# Varying an antibody Fv against the MutT protein of Deinococcus cellulosilyticus

A tryptophan, with its broad indole ring, was the landmark of the site on the target, the DNA mismatch repair protein MutT from Deinococcus cellulosilyticus. All structures and shifts in binding described here came from computation, not experiment.

Target sequence: MKKANGMILEQPLIQNAAGMVVINAQQQILLQQRASGLWDLPGGHLEPGESLEECAFRETLEETGLQVHAAHLLGVASGKDVYVDTPEGQRIFYVTAIYQAKAFEGELSCSSESKAVGFFPLHSLPDVISPSVKCVLQHLRENGL

Starting Fv: VH: QVQLVQSGAEVKKPGSSVKVSCKASGYTFTDSGAHWVRQAPGQGLEWMGWIDLFYGEIQYNEKFKGRVTITADKSTSTAYMELSSLRSEDTAVYYCARNEKRHDYWGQGTTVTVSS VL: DIQMTQSPSSLSASVGDRVTITCKASQNIMHVLAWYQQKPGKAPKSLISSASYLQSGVPSRFSGSGSGTDFTLTISSLQPEDFATYFCQQDLDTPFTFGQGTKVEIK

Co-folded model of the target and the binder:
Amino acid sequence: MKKANGMILEQPLIQNAAGMVVINAQQQILLQQRASGLWDLPGGHLEPGESLEECAFRETLEETGLQVHAAHLLGVASGKDVYVDTPEGQRIFYVTAIYQAKAFEGELSCSSESKAVGFFPLHSLPDVISPSVKCVLQHLRENGL
Amino acid sequence: QVQLVQSGAEVKKPGSSVKVSCKASGYTFTDSGAHWVRQAPGQGLEWMGWIDLFYGEIQYNEKFKGRVTITADKSTSTAYMELSSLRSEDTAVYYCARNEKRHDYWGQGTTVTVSS
Amino acid sequence: DIQMTQSPSSLSASVGDRVTITCKASQNIMHVLAWYQQKPGKAPKSLISSASYLQSGVPSRFSGSGSGTDFTLTISSLQPEDFATYFCQQDLDTPFTFGQGTKVEIK
């Protein structure tokens, strides 16, 4: 669905996004702090011409400085309750592919996209985490991680 | 350009409530949060609570739990903070603050005076 | 709650001086610390995020360092416009507590 010269479509839009679960050898999960102060997975919007996996790799690098070399798909977050209402009154429904990194390297650095970045022990996370992180943690516990 | 404009000064009686508004322009909802911080005369800064405008998550400083309500209206880009059961020690300047990436934006402050 | 303690509470300095302000957290907050400047009658202004990341438009004479529990804000050569009160704030967990402030005054 396209916007035309600043006209806002009244129909709901669908936005594709990708996020990345990075867990280090010490069982710590990589989180980035959104501008609001909420801790979330690295991730962002799909750009034209890239796959969802490439989006997850790119956003992780841009937001945290880490280069992910391989990942597998954990799942897709979507549905009637997965949306954002814009200030212009447009409802945008999200379809977000969540990947888990198999291999990564580099040193953490915080970009202008994130307020802060860090690895957190899975049993000792910040108390202000996104619904996405909560869901991922539940999935990891159910599957023995 | 991001601008935060707060509602005007208020004089209130003990036991009443005050609702302060904070209207934003020049940014989208994607990474925005609304924080409320107050400063009593001659005192430091005190974080009251916060709402994440993307997910709708809300957190309050336990000190104010039960008396503070933070809401937002995404359609008007306006955040609100209501403090009930006012006491004289609630006399302060109330600030809203919003973050856009690494830029912190602060409202001009709203003076609330609680006196009998 | 994570308590933030600043030192000193106030200081007097001359233009050109190197000024150092410290902030100590009651528990490990990693690098999740911000520094603010506030002048009388005005809202706070963000100087530093993530302990050391200088905010856009902030002069390079300001720098931050530290991790864990001990953090430092440094002004390498104090300018007339730097006389203000400075606050640290931890952004790791709610409540996002502030230090009590450090007032920097003209000697």

Residues are numbered sequentially along each chain rather than by an antibody scheme. Antibody residues are marked VH or VL, and unmarked residues belong to the target.

## VH Y27W + VL V32L + VL D93E

VH Tyr27 had no stable target contact, and VL Val32 rested on Trp39. VL Asp93 lay against Pro126 and Asp127, hydrogen-bonding to the latter's backbone despite their like charges. The candidate was predicted to be very harmful. No reliable pose emerged; all three side chains had grown, so crowding was one possible cause.

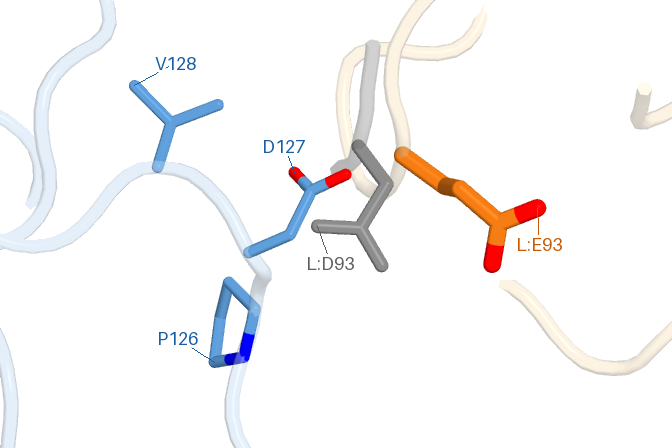
VL D93E near Pro126 and Asp127, overlaid on the earlier pose, with the old side chain gray, the new one orange and target residues blue. Each close-up shows one of several predicted models, with close polar atoms joined by dashes; the text counts only contacts that most of the models share.

## VH Y55F + VL L92N

VH Tyr55 touched Arg34, Leu38, Ser130 and Pro131 and hydrogen-bonded to Asp40. VL Leu92 covered Trp39 and Phe120, its backbone bonding to Trp39. This pair was predicted to be severely harmful, and the binding mode became uncertain. Losing a hydroxyl or placing a polar amide beside two aromatic rings could have been responsible.

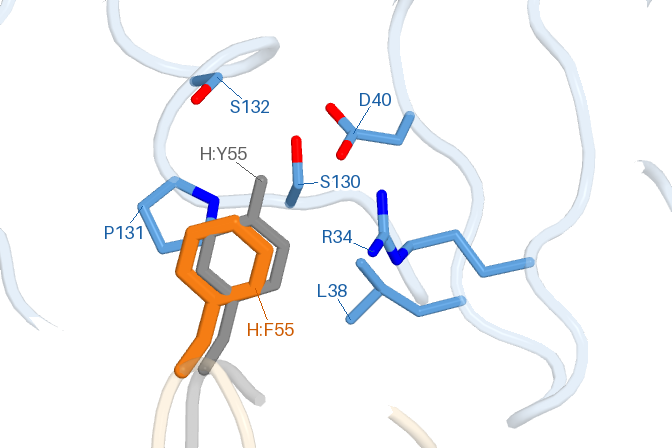
VH Y55F overlaid on the earlier pose, near Leu38, Asp40 and Pro131.

## VH E57Q + VH K101I + VL L92V

VH Glu57 touched Leu38 and formed a salt bridge with Lys134, while VH Lys101 touched Ser112 and paired with Glu113. VL Leu92 lay on Trp39 and Phe120. The combination was predicted to be very helpful and became the best design so far.

VH Gln57 only grazed the target, and VL Val92 kept just the backbone bond to Trp39. VH Ile101 settled against Ala35, Glu113, Ser114 and Lys115. Exposed salt bridges often contribute little because water competes for them, so this broader packing may have outweighed the two lost, although no change was tested alone.

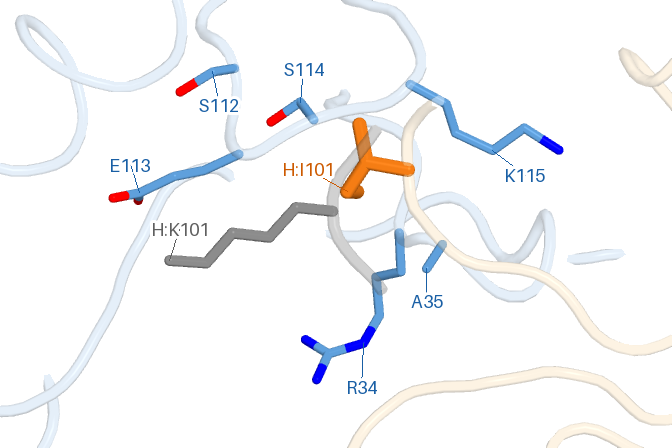
VH K101I beside Ala35, Glu113, Ser114 and Lys115.

## VH S32D + VH I101G + VL V32A

VH Ser32 brushed Ser36, VL Val32 now only skimmed Gln33 and Ala116, and VH Ile101 held its new patch. Changing them was predicted to be very harmful. The complex could not be placed reliably, perhaps because glycine removed the isoleucine's packing or aspartate brought an unpartnered charge.

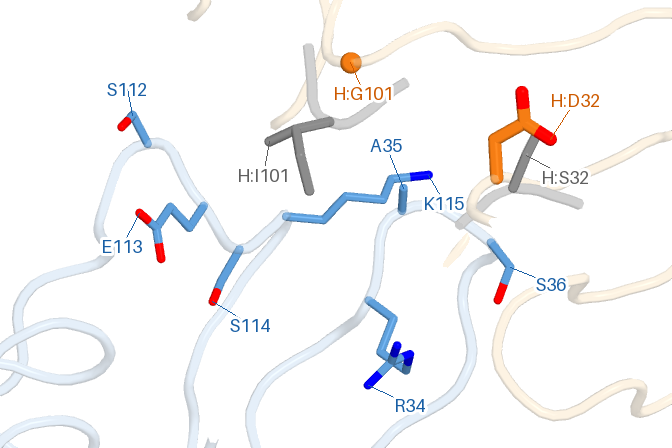
VH I101G + VH S32D overlaid on the earlier pose, near Ala35, Ser36 and Glu113.

## VH Y55W + VL S50N + VL D93N

VH Tyr55 lay on Leu38, Ser130 and Pro131 and bonded to Asp40. VL Ser50 grazed Lys115, and VL Asp93 bonded to the backbone of Asp127 and Val128. The prediction was again strongly harmful, with no dependable pose. The larger indole may have fitted poorly, and any relief of repulsion from Asp127 did not rescue the candidate.

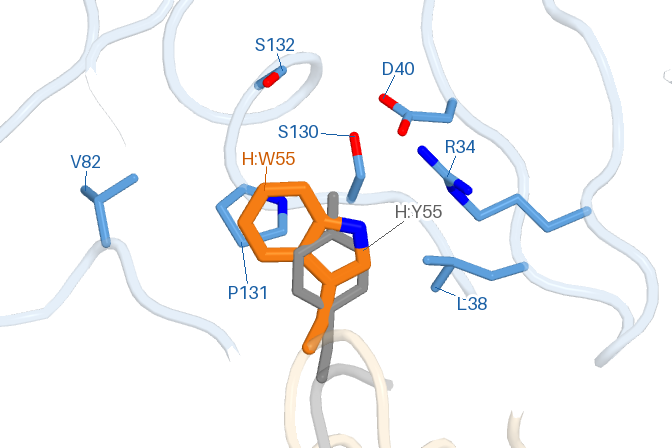
VH Y55W among Leu38, Asp40, Ser130 and Pro131.

## VH D52E + VL H31K

VH Asp52 touched and hydrogen-bonded to Ser36, and VL His31 rested on Ala116. These changes were predicted to be helpful, and both were carried forward.

VH Glu52 lay against Leu38, probably helped by its extra methylene, while VL Lys31 found no lasting partner. VH Tyr55 gained Val84 but lost Ser130 and its bond to Asp40, and VH Gln59 left Val128. The Asp40 bond therefore seemed dispensable.

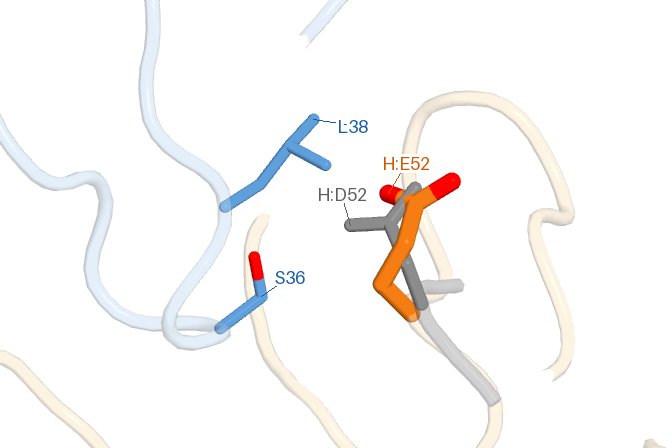
VH D52E beside Ser36 and Leu38.

## VH D31N + VL V32I + VL D91E

VH Asp31 formed a salt bridge with Arg34, and VL Val32 was back on Trp39. VL Asp91 paired with Lys115 and bonded through its backbone to Gln33. The candidate was predicted to be very harmful.

Both new VL residues kept these contacts, but VH Asn31 lost Arg34, making the missing charge a plausible cause. Other contacts shifted too: VH Tyr55 left Val84 and regained Asp40.

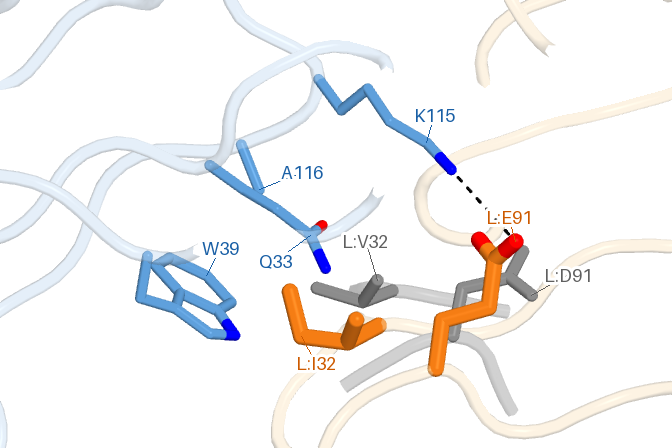
VL D91E + VL V32I near Gln33, Trp39 and Lys115.

## VH Q57Y + VH N99D

VH Gln57 now hydrogen-bonded to the backbone of Ile129, and VH Asn99 to that of Ala35. Replacing both was predicted to be highly harmful.

VH Tyr57 touched Val128 and bonded to the Asp127 backbone, while VH Asp99 paired with Lys115. These new contacts apparently did not make up for the two original bonds.

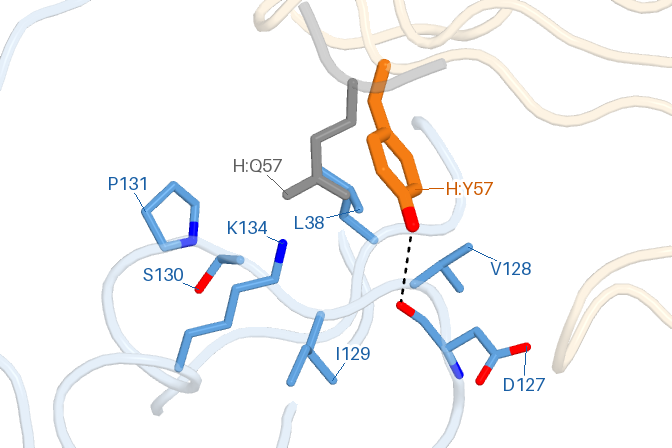
VH Q57Y near Asp127, Val128 and Ile129.

## VH T30P + VH Q57Y + VL D91N

VH Thr30 rested on Pro87, VH Gln57 bonded to Ile129, and VL Asp91 engaged Gln33 and Lys115. A large harmful effect was predicted.

VH Pro30 lost contact, and VL Asn91 kept only the backbone bond to Gln33. VH Tyr57 this time lay on Leu38 and Pro131. Both tyrosine candidates had given up the Ile129 bond, suggesting that a slim polar side chain suited this position better.

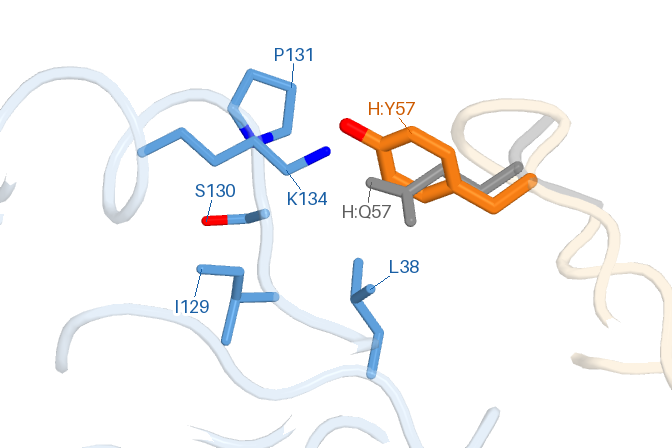
VH Q57Y near Leu38, Ile129 and Pro131.

## VH F29S + VL M30I + VL D91G

VH Phe29 made no consistent target contact, VL Met30 covered Trp39 and Phe120, and VL Asp91 still engaged Gln33 and Lys115. This set was predicted to be helpful and gave the new best design so far.

VH Ser29 stayed clear of the target, and VL Ile30 kept both aromatic partners, perhaps benefiting from being less flexible than methionine. VL Gly91 retained the Gln33 backbone bond. Lys115 lost both its salt bridge and its contact with VH Ile101, so neither appeared necessary.

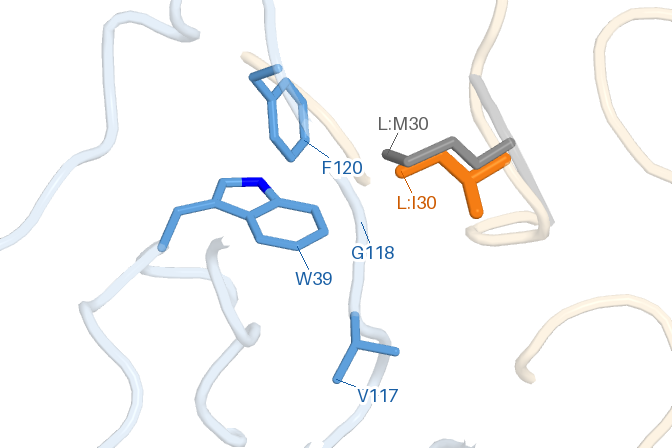
VL M30I beside Trp39 and Phe120.

## VH D31T + VH S32Y + VH F54V

VH Asp31 paired with Arg34, VH Ser32 brushed Ser36, and VH Phe54 lay against Arg34, Val84 and Tyr94. The changes were predicted to be very harmful and left no trustworthy pose. Two neighbors of Arg34 had been altered at once, and the bulky tyrosine may also have crowded Ser36.

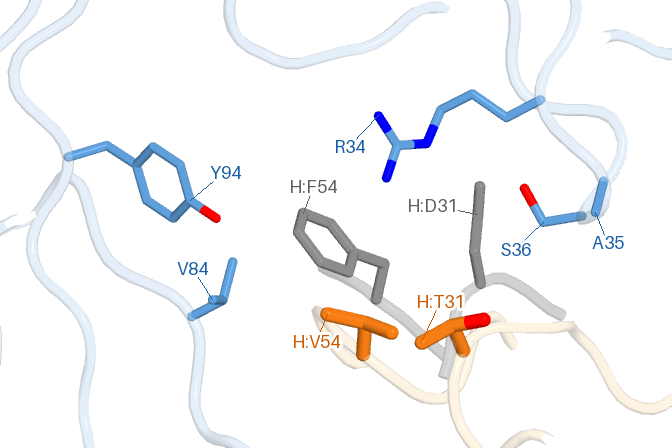
VH D31T + VH F54V overlaid on the earlier pose, near Arg34, Val84 and Tyr94.

## VH F54L + VH N99T + VL Y53H

VH Phe54 touched Arg34, Val84 and Tyr94, while VH Asn99 now only skimmed Ala35, Ser36 and Lys115. VL Tyr53 had no regular partner. The candidate was predicted to be harmless, but without a gain it was not kept.

VH Leu54 held Arg34 and Val84 but lost Tyr94, VH Thr99 bonded to the Ala35 backbone, and VL His53 remained free. The gain and loss may have balanced.

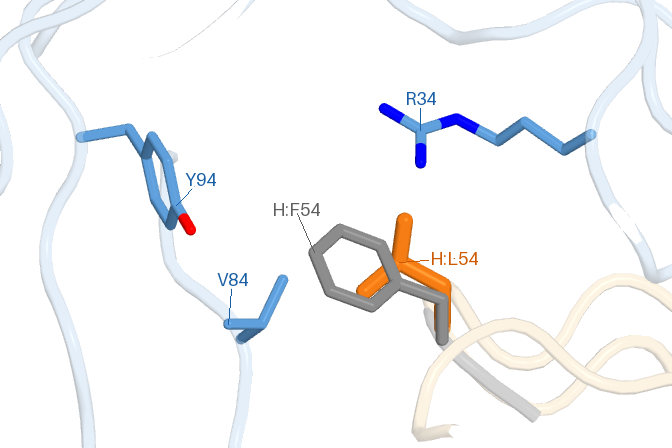
VH F54L beside Arg34, Val84 and Tyr94.

## VL V92L + VL F96H

VL Val92 bonded through its backbone to Trp39, and VL Phe96 lightly touched Val128. This pair was predicted to be harmful.

VL Leu92 covered Trp39 and Phe120 but lost the backbone bond, and VL His96 had no stable contact. VL Ile30 also left Trp39, suggesting that the larger leucine competed with it for the ring.

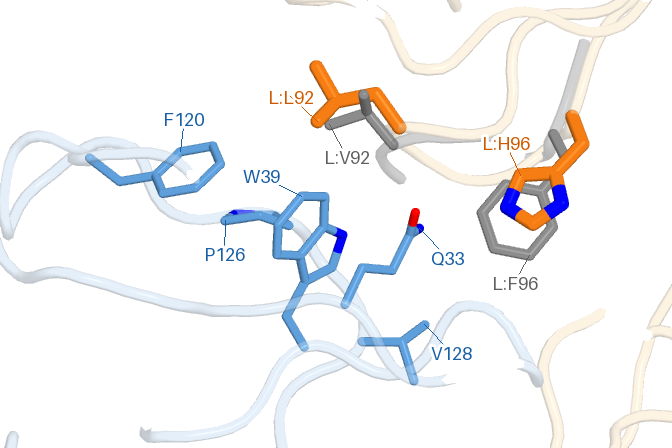
VL V92L + VL F96H near Trp39, Phe120 and Val128.

## VH F54L + VH N99T + VL V32A

VH Phe54 lay on Arg34, Val84 and Tyr94, VH Asn99 made glancing contacts around Ala35, and VL Val32 rested on Trp39. The predicted effect was harmless, and the best design so far stood.

VH Leu54 kept only Val84, and VH Thr99 again bonded to Ala35. VL Ala32 and VL Ile30 both left Trp39, a loss perhaps offset by new bonds from VH Glu100 and VH Asp104 to Lys115.

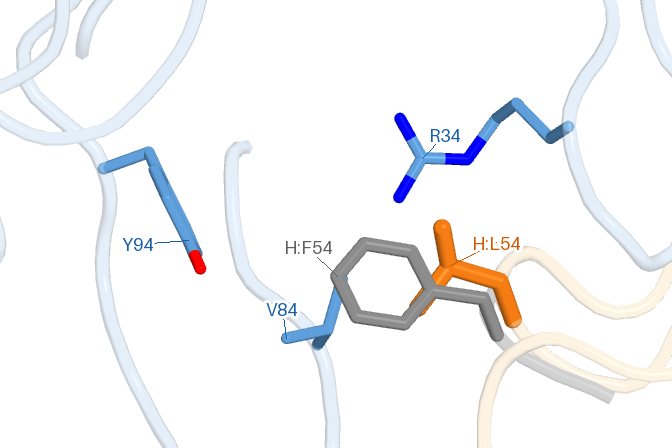
VH F54L near Arg34, Val84 and Tyr94.

## VH T30I + VH F54L + VH N99T

VH Thr30 touched Pro87, VH Phe54 met its three usual partners, and VH Asn99 sat loosely by Ala35. These changes were also predicted to be harmless and were not adopted.

VH Ile30 merely grazed Asp85, Thr86 and Pro87. VH Leu54 held Arg34 and Val84, and VH Thr99 bonded to Ala35. Three neutral results in different company suggested that this leucine and threonine pair was tolerated.

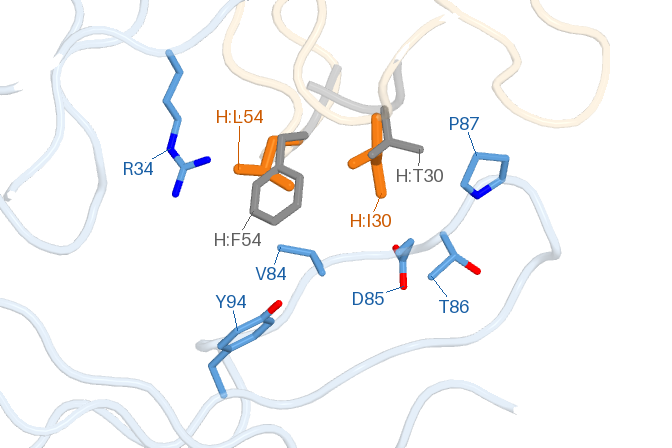
VH F54L + VH T30I near Arg34, Val84 and Pro87.

## VL G91I + VL T94I

VL Gly91 bonded through its backbone to Gln33, and VL Thr94 rested on Val128. The two isoleucines were predicted to be harmful.

VL Ile91 kept the bond, and VL Ile94 touched Asp127 as well as Val128. The contacts did not explain the decline, though a branched residue in place of glycine might have strained the loop.

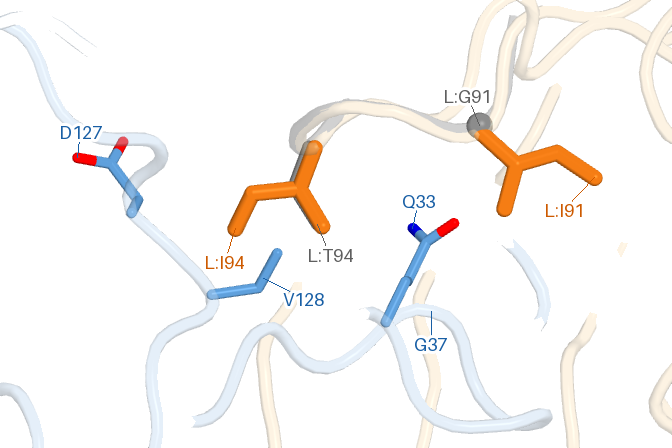
VL T94I + VL G91I near Gln33, Asp127 and Val128.

## VH D31E + VH S32P + VL V92I

VH Asp31 paired with Arg34, VH Ser32 brushed Ser36, and VL Val92 bonded to Trp39. The candidate was predicted to be very harmful.

All three contacts survived, and VL Ile92 added packing on Trp39 and Phe120. However, VL Ile30 again left Trp39, and VH Tyr55 left Val84. Competition for the indole, or a VH loop constrained by proline, may have been the cause.

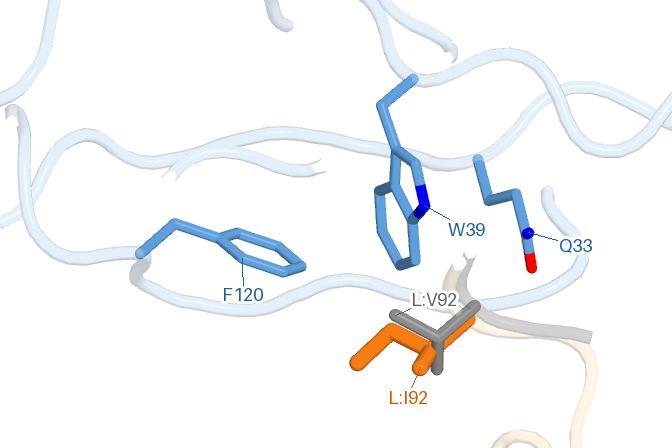
VL V92I beside Gln33, Trp39 and Phe120.

## The resulting design

The best design overall carried VH F29S + D52E + E57Q + K101I and VL M30I + H31K + D91G + L92V. It was predicted to bind far better than the starting Fv, with a confidently modelled interface.

Final Fv: VH: QVQLVQSGAEVKKPGSSVKVSCKASGYTSTDSGAHWVRQAPGQGLEWMGWIELFYGQIQYNEKFKGRVTITADKSTSTAYMELSSLRSEDTAVYYCARNEIRHDYWGQGTTVTVSS VL: DIQMTQSPSSLSASVGDRVTITCKASQNIIKVLAWYQQKPGKAPKSLISSASYLQSGVPSRFSGSGSGTDFTLTISSLQPEDFATYFCQQGVDTPFTFGQGTKVEIK

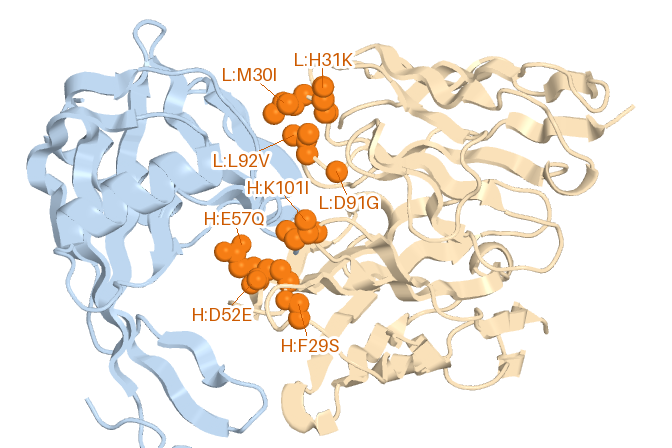
The final complex, with the target pale blue, the Fv pale orange and the changed side chains as orange spheres.

## What the target wants from a binder

Because changes always came in groups, these preferences remain inferences. Around Trp39 and Phe120, the predictions favored a hydrophobic side chain at VL 30, a compact valine at VL 92 and glycine at VL 91, with the latter two bonding through their backbones to Trp39 and Gln33. VL Asp93 was retained against Pro126 and the Asp127 backbone.

On VH, they favored Asp31 opposite Arg34, phenylalanine or leucine at 54 against Val84, and Glu52 and Tyr55 over Leu38. Glutamine at 57 suited the Ile129 backbone, and isoleucine at 101 suited the patch around Ala35 and Glu113.

The predictions argued against tyrosine at VH 57, larger side chains at VL 92, and replacing VH Asp31, VH Ser32, VH Tyr55 or VL Asp93. Salt bridges to Glu113, Lys115 and Lys134 appeared expendable, and extra contacts alone did not ensure better predicted binding.